Engineer: A tryptophan stands out on a helix of our target, the Bacteroidota UPF0102 protein L21SP5_01635. The binder is a nanobody, numbered sequentially rather than by an antibody scheme.

The target sequence is MSQHSETGKWGEALAVDFFAKKKFKIEATNWHWHNKEIDLIVSNQREIIFVEVKTRTAGVLAKPEEALTRAKQKHLLQAANAYIIDHDINKEARFDVITIWINGKQHNLKHTPNAFGPQW

The starting nanobody is QVQLVESGGGLVQPGGSLRLSCAASGIDLSFMVVGWYRQAPGKQRELVARSLSEYYLEYADSVKGRFTISRDNDKSTVYLQMNSLKPEDTAVYYCNIRSYYGDGGDEEDSWGQGTQVTVSS

This is the structural model for those sequences.
């Protein structure tokens, strides 16, 4: 497969391990609702966190902190609401972004908690 | 020149358990997606379970709750614990290892020779 596809999966795996090592429960990966997708859903006793994972490779000069579009934010909020209803979640919801830069076998990870919220 | 050797297959009654092992001598599993696939006669090879990382595990719907994939990176070994076995699980089981970054080495996609699992009363 393409290098870009495998790099994205590596980024998702790094994000999963990041939260697992912090003792979060991994609730779901690549959860689908209609034509929308949530990359990662994790929880602890107080919060359920819906996570968007952004992965970049070496040779890409784009800034690591590119914001999600408003359209993407709305789609994530809709899908997250569906997950909450479907699973009868009674925890505070939070939306985080994990940004990962891959350079061969090396990587850097930035966690942006509360990257956006239901301000809509 | 990667050698993957599966073991632990055999004949077992329905409801029984088996533990498959895959020795991946000479491979550092820390950077690898590791998995188990199976192929029944007349069917296509299908994914059973894979470990994308230490904590990122995926399972086929047909085996969720019954099978557990694990790895021991220090021993370069991948495991599949199979519980509550059914006749439908009868197949040759193959170990697979794949690199995330596809740097063109011989380690990009490696398969074992397979081990037979037969579930029959």
């Amino acid at each position: 497969m393409s290098q870009h596809s495998e790099t994205g999966k590596w980024g998702e795996a790094l994000a999963v391990d990041f939260f697992a090592k912090k003792k979060f429960k991994i609730e779901a990966t690549n959860w689908h609702w209609h034509n929308k997708e949530i990359d990662l859903i994790v929880s602890n006793q107080r919060e359920i966190i819906f996570v968007e994972v952004k992965t970049r490779t070496a040779g890409v000069l784009a800034k690591p902190e590119e914001a999600l579009t408003r359209a993407k934010q709305k789609h994530l909020l809709q899908a997250a609401n569906a997950y909450i209803i479907d699973h009868d979640i009674n925890k505070e919801a939070r939306f985080d972004v994990i940004t990962i830069w891959i350079n061969g076998k090396q990587h850097n990870l930035k966690h942006t908690p509360n990257a956006f919220g239901p301000q809509w | 020149q990667v050698q993957l050797v599966e073991s632990g297959g055999g004949l077992v009654q329905p409801g029984g358990s088996l533990r498959l092992s895959c020795a991946a001598s000479g491979i550092d599993l820390s950077f690898m997606v590791v998995g188990w696939y199976r192929q029944a006669p007349g069917k296509q090879r299908e994914l059973v379970a894979r470990s994308l990382s230490e904590y990122y595990l995926e399972y086929a719907d047909s085996v969720k709750g019954r099978f557990t994939i694990s790895r021991d990176n220090d021993k370069s070994t991948v495991y599949l614990q199979m519980n509550s076995l059914k006749p439908e699980d009868t197949a040759v089981y193959y170990c697979n290892i794949r690199s995330y970054y596809g740097d063109g080495g011989d380690e990009e996609d490696s398969w074992g020779q397979g081990t037979q699992v037969t579930v029959s009363s």

Analyst: That tryptophan is W10, and its helix also carries E6, K9, A13, D17 and K21. Every structure and binding outcome here comes from computation, not measurement.

Engineer: How does Y100S compare with the starting design?

Analyst: It probably underperforms by a wide margin. Binder Y100, in CDR3, lies against target K9 and W10. Serine cannot cover that surface as a ring does, which may be why the mutant has no reliable pose.

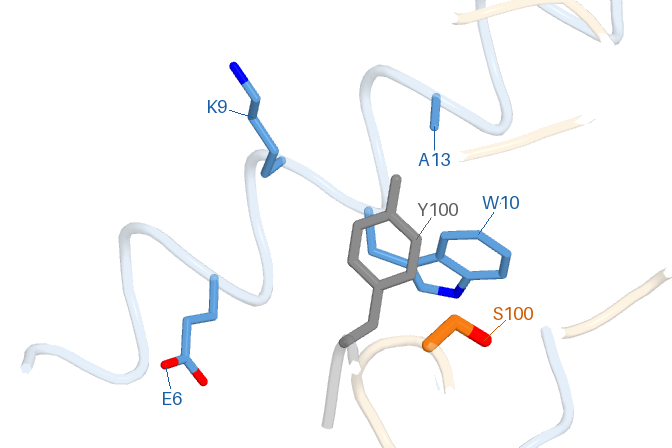
Y100S near target E6, K9, W10 and A13, with the old side chain gray, the new one orange and target residues blue. Here and below, any dashes link polar atoms that lie close in one sampled model; only those that persist from model to model count as bonds in the text.

Engineer: Is binding impaired by D28E?

Analyst: No, it is predicted to be preserved. Neither acid makes lasting target contact from this CDR1 position, and the current lead keeps D28.

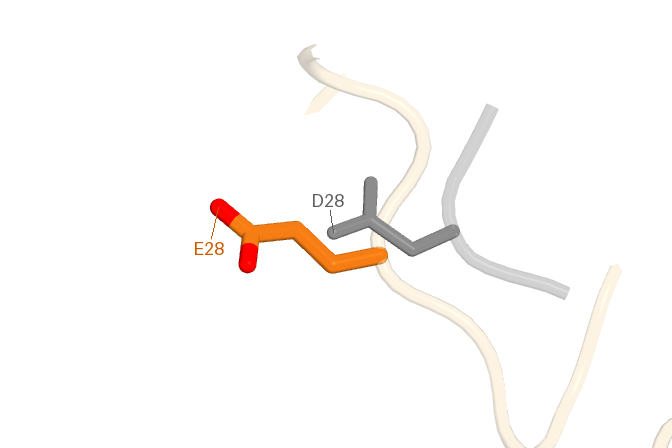
D28E, with no target residue close enough to draw.

Engineer: How does Y55G+Y100F fare?

Analyst: Far worse in the prediction, with no convincing placement. Binder Y55, in CDR2, rests on target D17, A20 and K21 and makes a backbone hydrogen bond to D17. Glycine removes that side chain, while phenylalanine removes only the hydroxyl of Y100. This pair cannot separate their effects.

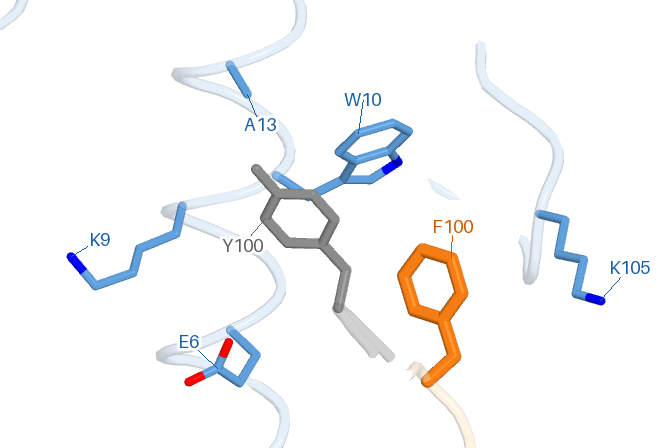
Y100F overlaid on the earlier pose, near target E6, K9, W10, A13 and K105.

Engineer: Would S53Y be preferred over the current lead?

Analyst: No, the lead is expected to bind far better. Binder S53 hydrogen-bonds to target D17, whereas the mutant finds no dependable pose. Tyrosine may be too bulky so near the helix.

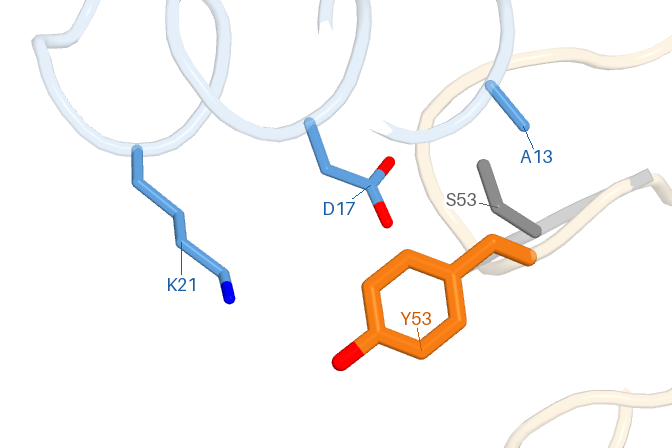
S53Y overlaid on the earlier pose, near target A13, D17 and K21.

Engineer: Is the Y55N mutant a poorer binder?

Analyst: Yes, it is predicted to be much poorer, and its placement is uncertain. Asparagine could still make a backbone bond to target D17, so the likelier loss is the ring's packing along the helix.

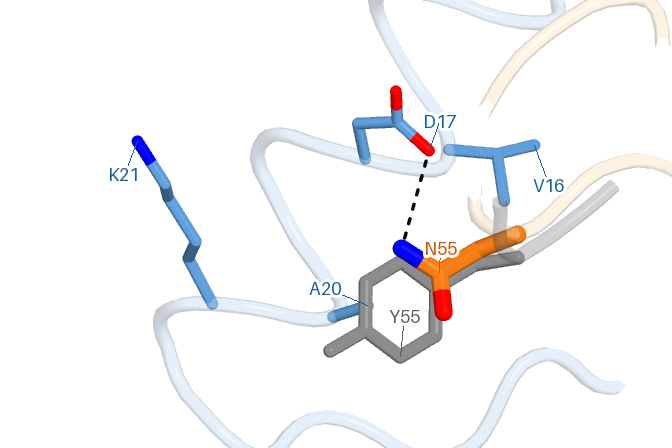
Y55N beside target V16, D17, A20 and K21.

Engineer: Is binding lower or higher after R98E?

Analyst: Much lower, as modelled, with no settled pose. Binder R98 in CDR3 only grazes target E6, but reversing its charge puts one acid near another, and repulsion is plausible.

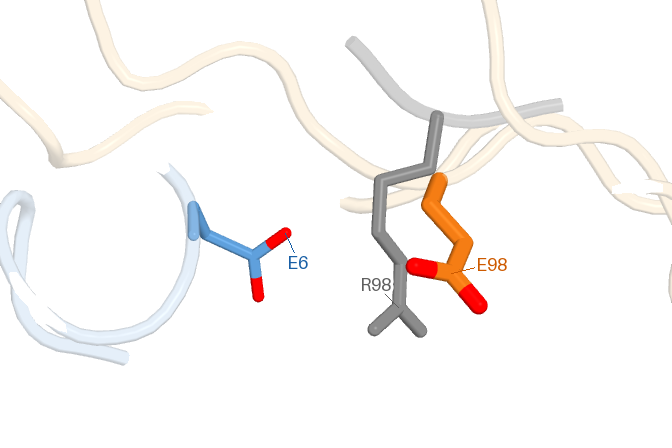
R98E overlaid on the earlier pose, near target E6.

Engineer: How does S30V compare with the current lead?

Analyst: It probably underperforms. Binder S30 in CDR1 just brushes target W10, and the valine mutant cannot be placed reliably. So light a contact does not explain the loss.

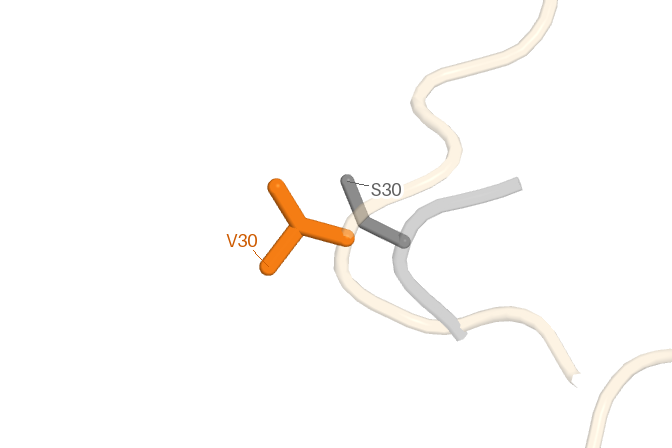
S30V, with no target residue close enough to draw.

Engineer: Does Y56N impair binding?

Analyst: Yes, severely in the prediction. Binder Y56 in CDR2 spreads over target E12, A13, V16 and T29. Small, polar asparagine presumably covers this partly nonpolar patch poorly, and no clear pose emerges.

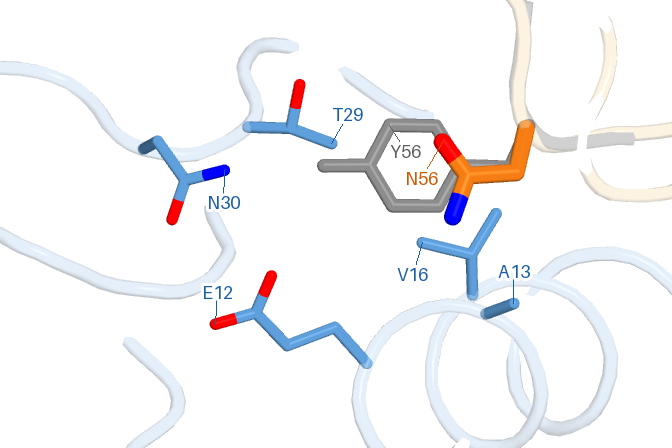
Y56N overlaid on the earlier pose, near target E12, A13, V16, T29 and N30.

Engineer: How does L57T fare?

Analyst: It is predicted to fare far worse, with no trustworthy pose. Binder L57 has no regular target contact, so contacts offer no explanation. It may support the shape of CDR2.

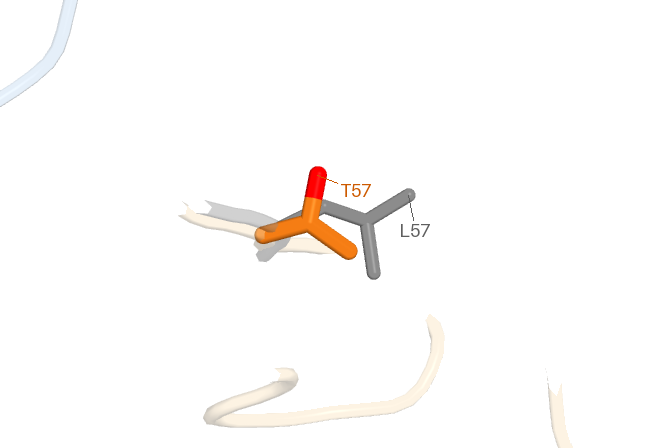
L57T overlaid on the earlier pose, with no target residue close enough to draw.

Engineer: Would Y55V be preferred for engaging the target?

Analyst: No, the current lead is computed to bind far better, and the mutant's placement is unresolved. Valine is hydrophobic but probably too short to replace the ring against target A20 and K21.

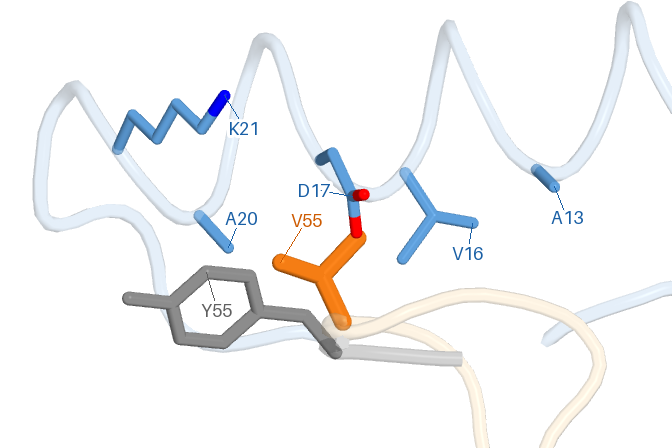
Y55V overlaid on the earlier pose, near target A13, V16, D17, A20 and K21.

Engineer: Does M32K make a poorer binder?

Analyst: No, a better one by prediction, and it becomes the current lead. Neither methionine nor lysine holds a target contact from this CDR1 position, so the gain is unexplained.

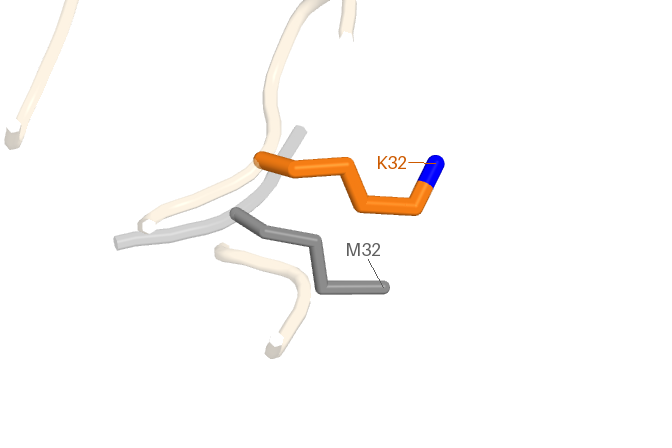
M32K, with no target residue close enough to draw.

Engineer: Is binding lower or higher after Y56K?

Analyst: Predicted binding is much lower. In the current lead, Y56 covers its earlier patch and also hydrogen-bonds to target N30. Lysine yields no credible pose. Like asparagine, it lacks the broad ring that seems to suit target A13 and V16.

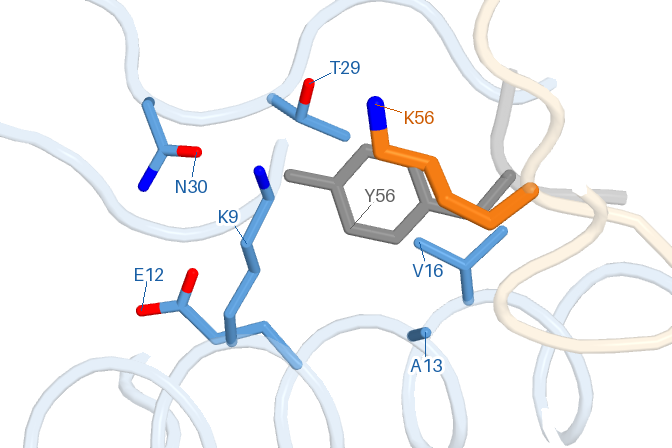
Y56K beside target K9, E12, A13, V16, T29 and N30.

Engineer: How does D28T+E107S compare with the current lead?

Analyst: It probably outperforms it, and both changes carry forward. Neither position, in CDR1 and CDR3 respectively, steadily touches the target before or after, yet the pose shifts. Binder V33 now meets target W10, binder R50 forms a salt bridge with target E6, and binder S53 hydrogen-bonds to the backbone of target A13. Shedding negative charge may help, but neither change can be credited alone.

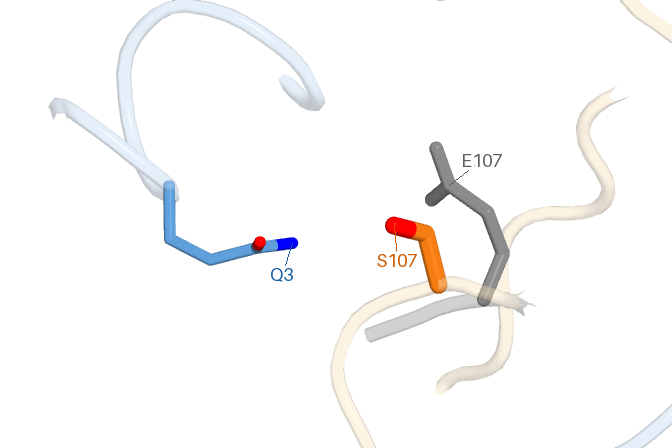
E107S near target Q3, with the old binder overlaid on the new pose.

Engineer: Is binding impaired by Y101W+D103A?

Analyst: Yes, it is predicted to be badly impaired. In CDR3, binder Y101 leans on the target loop at G104 and K105, while binder D103 has no consistent partner. The mutant lacks a reliable pose, and the larger ring, the missing acid or both could be responsible.

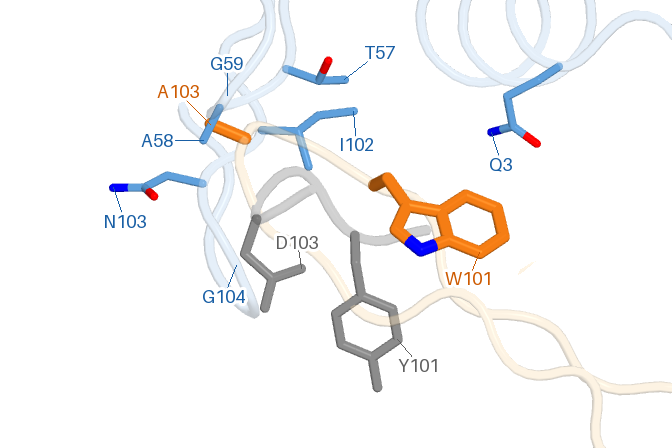
Y101W+D103A overlaid on the earlier pose, near target Q3, T57, I102, N103 and G104.

Engineer: How does Y55L+Y56L fare?

Analyst: Far worse, as modelled. The tyrosines line the target helix from E12 to K21, but neither leucine keeps a stable contact. The pose shifts, and target E6 loses its salt bridge with binder R50 and a hydrogen bond with binder Y100. Hydrophobicity alone seems insufficient for this pair.

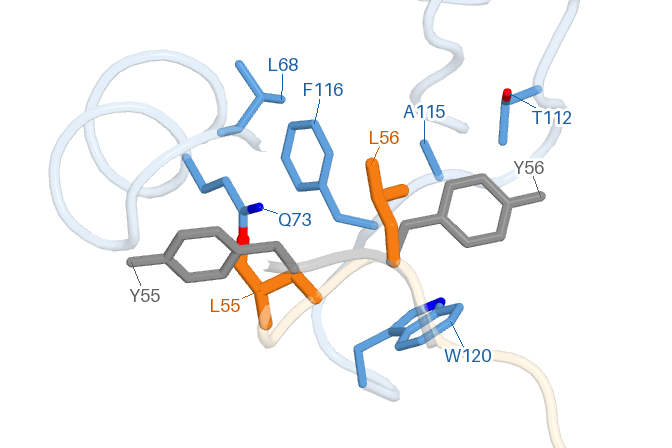
Y55L+Y56L near target L68, Q73, T112, A115, F116 and W120, with the old binder overlaid on the new pose.

Engineer: Would S99Q be preferred over the current lead?

Analyst: No, neither is expected to bind better, so S99 stays. Glutamine reaches from CDR3 to target K105, where serine has no lasting contact, but an added contact need not be a gain.

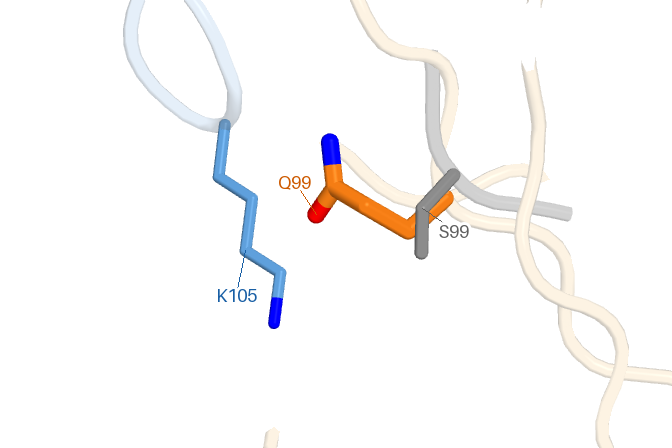
S99Q beside target K105.

Engineer: Is the F31W mutant a poorer binder?

Analyst: No, it is predicted to be better, and it becomes the current lead. Binder F31 in CDR1 rests on target H107 by this stage. Tryptophan keeps that contact, extends to target L14, N108 and L109, and makes a backbone hydrogen bond to target W10. The larger ring appears to bridge helix and strand. Binder S53 also gains packing against target L14 and D17, and binder Y100 gains a backbone hydrogen bond to target H107.

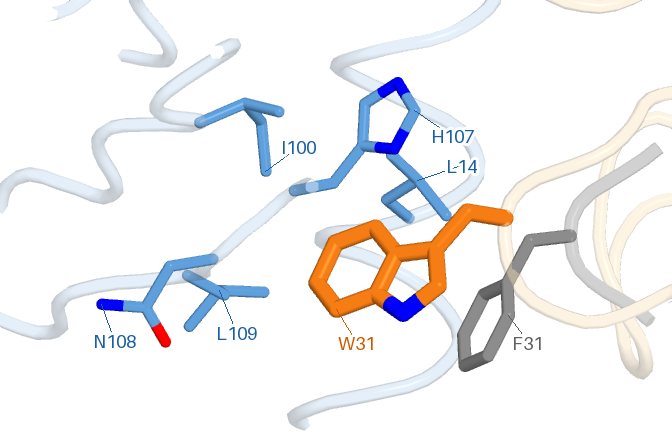
F31W beside target L14, I100, H107, N108 and L109.

Engineer: Is binding lower or higher after Y55A?

Analyst: Much lower in the prediction, with no secure placement. A methyl group presumably cannot span target D17, A20 and K21 as the ring does, consistent with the asparagine and valine mutants.

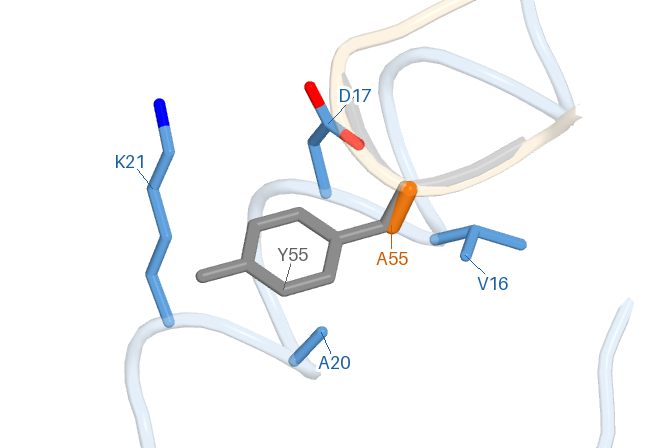
Y55A overlaid on the earlier pose, near target V16, D17, A20 and K21.

Engineer: Which design is best overall?

Analyst: D28T+F31W+M32K+E107S, which is predicted to bind far better than the start and has a confidently modelled interface.

Its sequence is QVQLVESGGGLVQPGGSLRLSCAASGITLSWKVVGWYRQAPGKQRELVARSLSEYYLEYADSVKGRFTISRDNDKSTVYLQMNSLKPEDTAVYYCNIRSYYGDGGDSEDSWGQGTQVTVSS

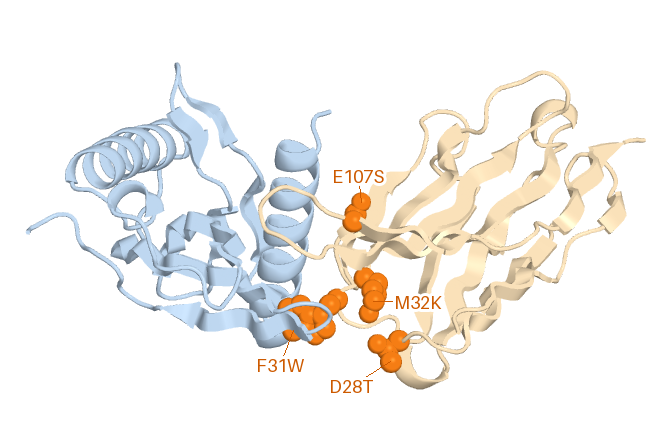
The final complex, with the target pale blue, the binder pale orange and the changed side chains as orange spheres.

Engineer: What does this target want from a binder?

Analyst: The predictions favor aromatic rings along its helix: binder Y55 on target D17, A20 and K21, binder Y56 on target A13, V16 and T29, and binder Y100 on target W10. They prefer tryptophan to phenylalanine at binder position 31, between target L14 and the H107 strand, and a small hydrogen-bonding serine to tyrosine at binder position 53. In the final model, binder E54 and E58 also form salt bridges with target K21 and K9 respectively, though no mutant tests them.

Away from the main contacts, the predictions favor binder K32 and the T28 and S107 pair, along with keeping S30 and L57. They disfavor trading the binder's helix-facing tyrosines for nonaromatic side chains, placing an acid at binder position 98 near target E6, and combining Y101W with D103A.